# Varying a minibinder against the GspE N-terminal domain

The target was a Planctomycetota protein annotated as containing the N-terminal domain of GspE, a type II secretion system protein. The sequence used may represent just one domain.

Target sequence: MRFGEYLIKKGKIEESELEDALRFQREEHITLGVLAIREKALNNEQLSKILDCQREKGGLFGEIATDLGFLSKKVVDKLLILQKKKHNLIGEILVLYGAIGKEEMEEELRQFHEAAGRKK

Starting binder, 69 residues: SNREMQIALLIHFLNYILEMGEERDPDSPKTQELMAQAEGILKEIQSVTSDEQVDALRQRARAVRDGIR

Backbone model:
Amino acid sequence: MRFGEYLIKKGKIEESELEDALRFQREEHITLGVLAIREKALNNEQLSKILDCQREKGGLFGEIATDLGFLSKKVVDKLLILQKKKHNLIGEILVLYGAIGKEEMEEELRQFHEAAGRKK
Amino acid sequence: SNREMQIALLIHFLNYILEMGEERDPDSPKTQELMAQAEGILKEIQSVTSDEQVDALRQRARAVRDGIR
């Protein structure tokens, strides 16, 4: 069971809130941008410029980042590999949307992981 | 670094809001005002220095999103 579905089952969020958060995650390719920030390959000013360019002219995040000189192709390829191995950002997006509070989300995530560990 | 990640998510969210405004009713004065508010938040976010400021900007961004929906 995924964390978003767990939250619905616990009555913490509604199905529509999860659907909106999942759409946001898919349509904005936010995982690559967030990973670049986490890996310190971009700062938030550079991220904002890439997204502004993408919104204005279209195109892929990684291609815009390399065209602007903010990331190398090698770094973009590394981030794409990391993206495939991770990462559940859905809890943070639900907090961003106001569907659940930050402290409540963190507590539910801890309980979710604890339950998953017991089933191992 | 957690604040940096939350700021990155908020930047993505504000860009999503701007795209939604363009898709729904870009010529509406209400939509144009709300999109201008989203652009203003994008500028403010670059000078944020506390988690409380991030939370305040998130609340304002949600209000803009709700106005466009």

The site was mostly helical. Its hydrophobic residues included F24, V34, I37, L51 and L96, with charged ones such as D20, R55 and K102 nearby. The binder laid its first helix across this surface, with further contacts from helices 2 and 3.

Each mutant was made from the best design so far, the running best, and compared with it. All structures and binding effects here were computed, and none was measured experimentally.

## Mutant 1: N15F

In the modelled complex, N15F bound far more favorably than the starting design. The binder's asparagine, in helix 1, had touched target L51 and hydrogen-bonded to target R55. Phenylalanine gave up that bond and lay against target L51, D52 and R55. A broad ring probably covered the leucine and the arginine's hydrocarbon stem better than a small amide could. N15F was carried forward.

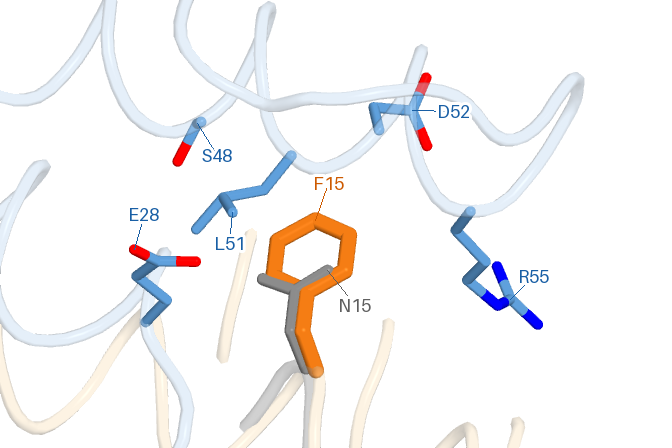
N15F beside target L51, D52 and R55, with the old side chain in gray, the new one in orange and target residues in blue. Dashes in these pictures mark polar contacts in a single prediction; the discussion ignores those that don't recur across predictions.

## Mutant 2: F15I and L18E

With F15I and L18E together, affinity was estimated to be lower than that of the running best. Isoleucine kept only target L51 from the ring's contacts. One helical turn along, binder E18 formed a salt bridge with target R55, where leucine had simply rested. The bridge apparently did not make up for the lost packing, though this pair alone could not separate the effects.

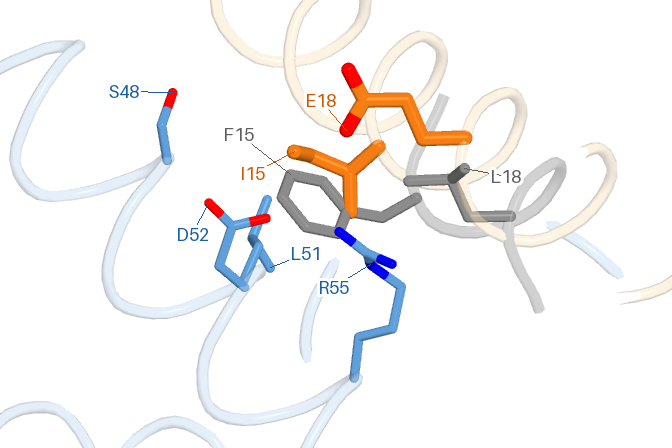
F15I and L18E near target S48, L51, D52 and R55.

## Mutant 3: E4D

With E4D, predicted recognition of the target was about equal to that of the running best. Near the start of binder helix 1, a backbone hydrogen bond with target N44 gave way to a salt bridge with target K40. Shortening the acid seemed to trade one polar contact for another of similar worth, and the glutamate stayed.

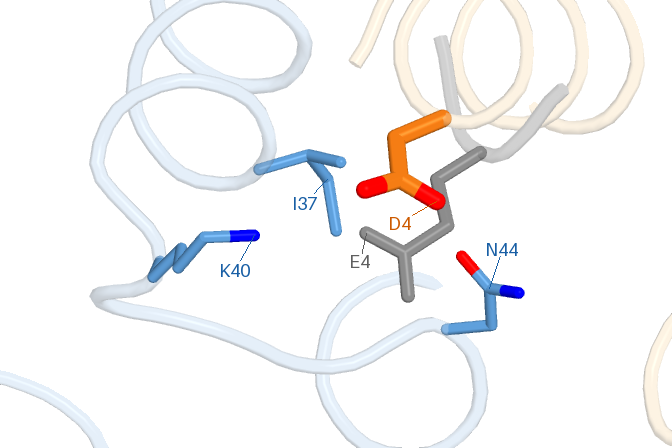
E4D with target I37, K40 and N44.

## Mutant 4: R58I

R58I was probably indistinguishable from the running best in predicted binding. The arginine in binder helix 3 had leaned on target L96, and isoleucine did the same. That contact evidently did not need a positive charge. The mutation was not kept.

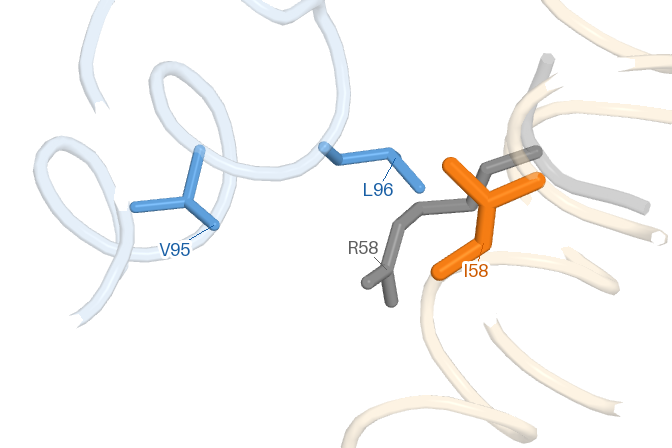
R58I next to target V95 and L96.

## Mutant 5: R58A

In the computed complex, R58A bound about as favorably as the running best. Alanine only grazed target L96, so most of the arginine's contact disappeared at no clear cost. Together with the isoleucine result, this suggested that binder position 58 contributed little.

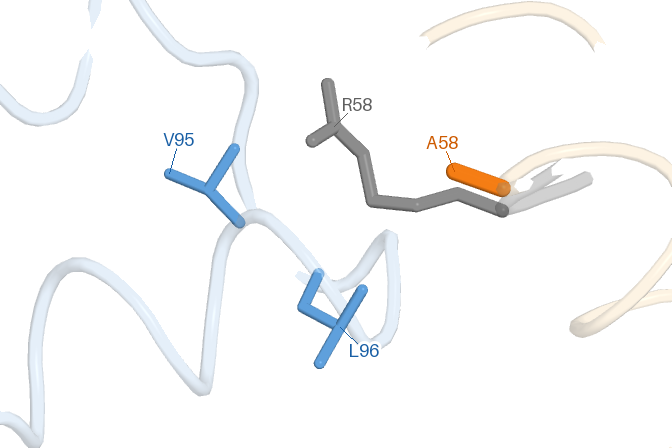
R58A alongside target V95 and L96.

## Mutant 6: F13D

The F13D mutant's estimated affinity was lower than the running best's. In the middle of binder helix 1, phenylalanine had nestled among target F24, L96 and Y97. Aspartate just brushed Y97, and the binder shifted, its Y16 losing contact with target F24. A short, charged side chain was probably a poor match for this greasy patch, which offered little in exchange for the water it would shed.

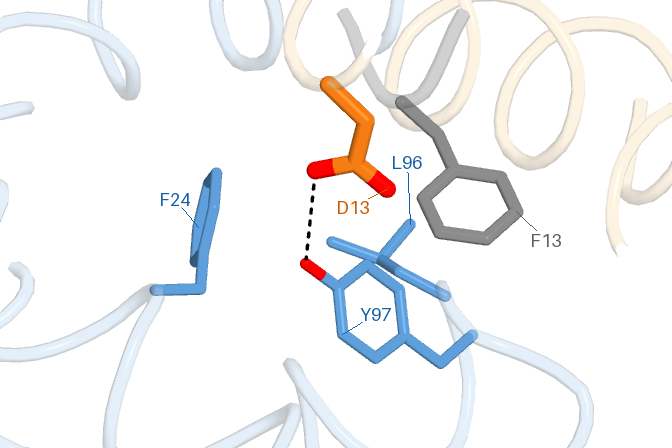
F13D among target F24, L96 and Y97.

## Mutant 7: A8Y

With A8Y, recognition was predicted to be far poorer than in the running best. The alanine in binder helix 1 had sat against target I37. The tyrosine mutant could not be placed reliably on the target, so there were no new contacts to read. One plausible explanation was that a space suited to a methyl group could not hold a ring.

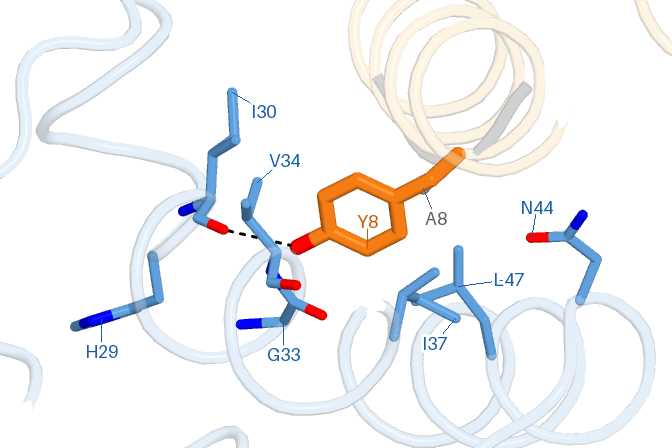
A8Y with surrounding target residues, including G33, V34, I37 and L47.

## Mutant 8: L9G

L9G came out of the prediction as probably looser than the running best. The binder's leucine had contacted target V34 and E92, whereas glycine hardly reached target L96. Binder L10, F13 and R58 also lost their hold on L96, and new polar contacts elsewhere did not compensate. Glycine likely left a gap, and its flexibility may have unsettled helix 1.

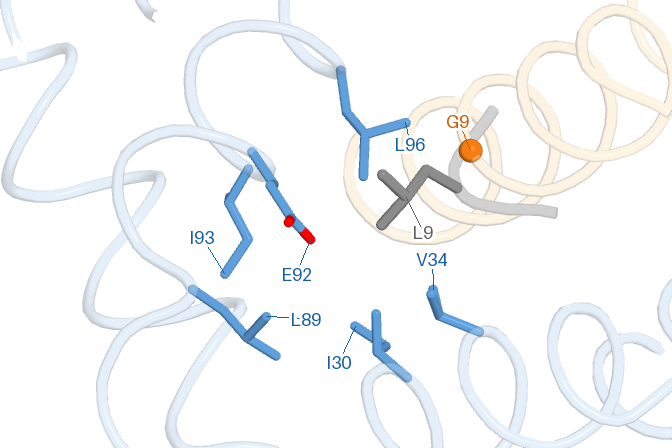
L9G near target V34, E92 and L96.

## Mutant 9: F15I

In the modelled complex, F15I alone bound less favorably than the running best. Isoleucine reached target L51 and R55 but lost D52. The mutation therefore carried a cost even without L18E. Hydrophobicity alone seemed insufficient at binder position 15, where a flat ring could cover more surface than a compact, branched chain.

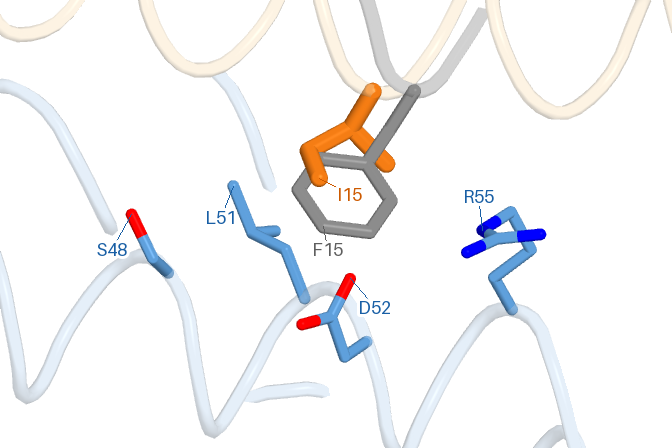
F15I facing target S48, L51, D52 and R55.

## Mutant 10: A8Y and L18W

For A8Y combined with L18W, affinity was estimated to be far below that of the running best. Binder A8 and L18 had rested on target I37 and R55 respectively, but the double mutant had no dependable binding arrangement. A8Y had done similar damage alone, so the effect of the tryptophan remained unknown.

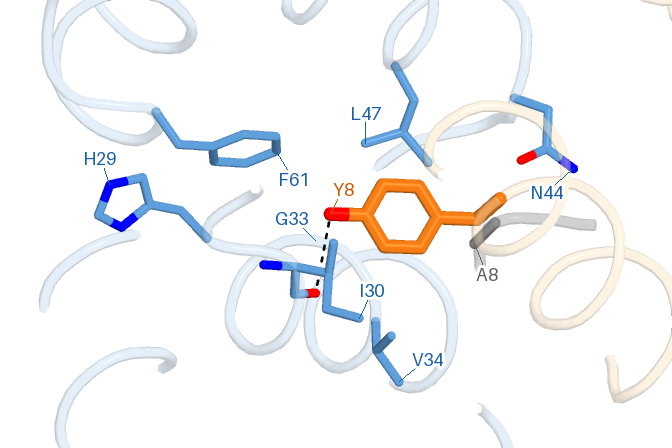
The A8Y mutation of this pair, near target G33, V34, N44 and L47.

## Mutant 11: M5F

With M5F, computed recognition roughly matched the running best. Methionine in binder helix 1 had touched target V34 and R38. Phenylalanine kept both and added target L89 and E92, while binder L10 lost contact with target L96. The wider footprint brought no clear benefit, and methionine stayed.

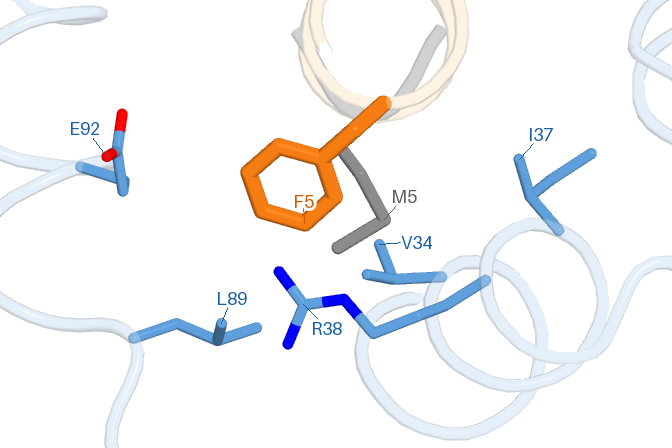
M5F with target V34, R38, L89 and E92.

## Mutant 12: E4D and I7L

E4D with I7L was probably no different from the running best in predicted binding. Binder E4 had made a backbone hydrogen bond with target N44, and binder I7 had pressed against the same residue. Both replacements only skimmed it. Elsewhere, binder D51 gained a salt bridge with target K102, which may have offset the loss. Neither mutation was kept.

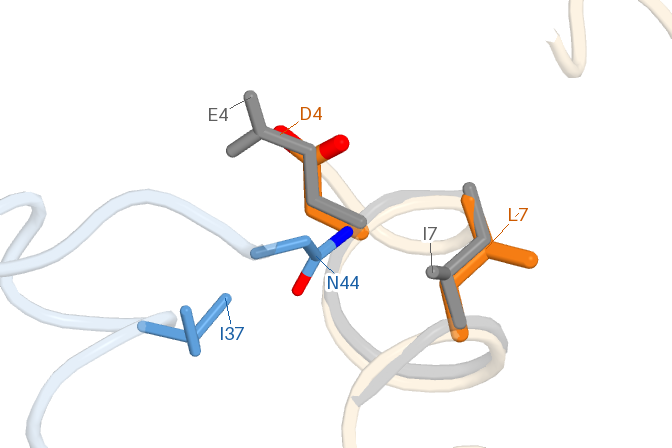
E4D and I7L beside target I37 and N44.

## Mutant 13: Y16R

In the computed complex, Y16R bound about as favorably as the running best. The tyrosine in binder helix 1 had lain against target F24, while arginine made only glancing contact with target E27, without a salt bridge. The ring at position 16 thus seemed more dispensable than the one at 13. The running best was unchanged.

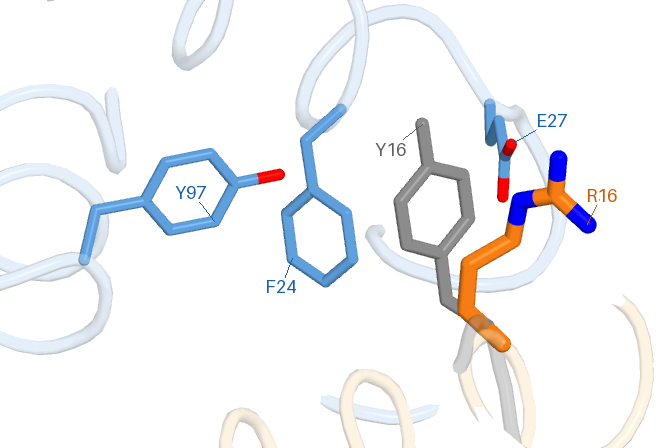
Y16R near target F24, E27 and Y97.

## Mutant 14: A8L

The A8L mutant's affinity was estimated to be far lower than the running best's. In place of alanine's contact with target I37, there was again no trustworthy placement of the binder. Since aliphatic leucine fared as poorly as aromatic tyrosine, bulk was the likeliest problem at binder position 8.

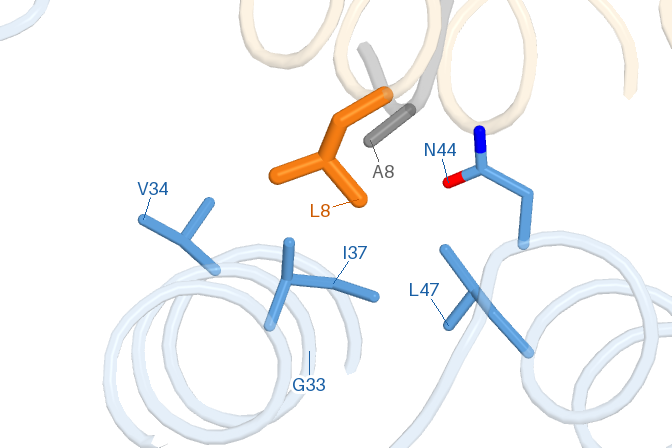
A8L among target G33, V34, I37, N44 and L47.

## Mutant 15: N2D and Q6E

With N2D and Q6E, predicted recognition improved over the running best. Both original amides, early in binder helix 1, had made only faint contacts around target E92 and K102. The new E6 formed a salt bridge with K102, while D2 had no consistent partner. Charge pairing with the lysine was a plausible cause, but neither mutation was tested alone. Both were carried forward.

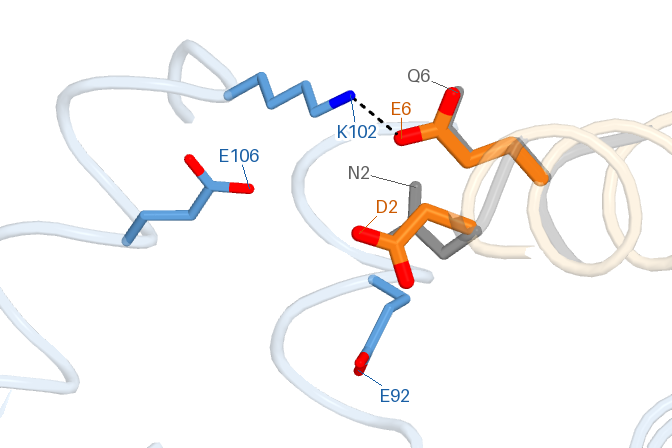
N2D and Q6E with target E92, K102 and E106.

## Mutant 16: H12L

H12L came out of the prediction as probably tighter than the running best. The histidine in binder helix 1 had sat among target H29, I30, G33, L47 and L51, hydrogen-bonding to the backbone of H29. Leucine lost that bond but kept the same neighbors, and this largely nonpolar pocket likely preferred a side chain that was easier to bury. Binder D2 also gained a salt bridge with target K102. H12L was kept.

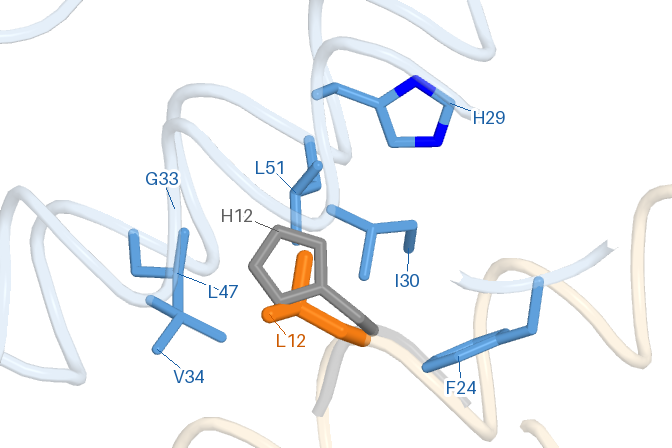
H12L among target H29, I30, G33, L47 and L51.

## The overall best: N2D, Q6E, H12L and N15F

The best design combined these four mutations, all in helix 1, and was predicted to bind far better than the start, with a confidently modelled interface.

Final sequence: SDREMEIALLILFLFYILEMGEERDPDSPKTQELMAQAEGILKEIQSVTSDEQVDALRQRARAVRDGIR

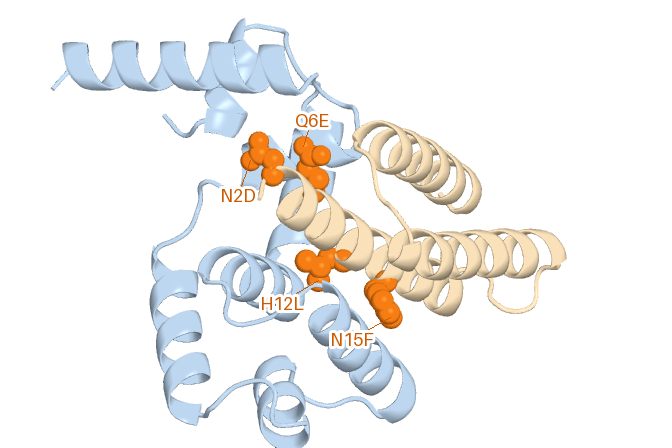
The final complex, with the target in pale blue, the binder in pale orange and the side chains changed by N2D, Q6E, H12L and N15F as orange spheres.

## What this target wants from a binder

The predictions favored a hydrophobic face on binder helix 1, with each side chain sized to its place. Position 8 did best as a small alanine against target I37. Leucine suited position 9 against target V34, and position 12 in the pocket lined by target I30, L47 and L51. Phenylalanine suited position 13 beside target F24, L96 and Y97, and position 15 across target L51, D52 and R55.

At the edge, the predictions favored acids at binder positions 2 and 6, tested as a pair, facing target K102. Binder positions 4, 5, 7, 16 and 58 tolerated the replacements tried. The changes to avoid, by these predictions, were added bulk at position 8, glycine at 9, an acid at 13, and a smaller side chain in place of the ring at 15.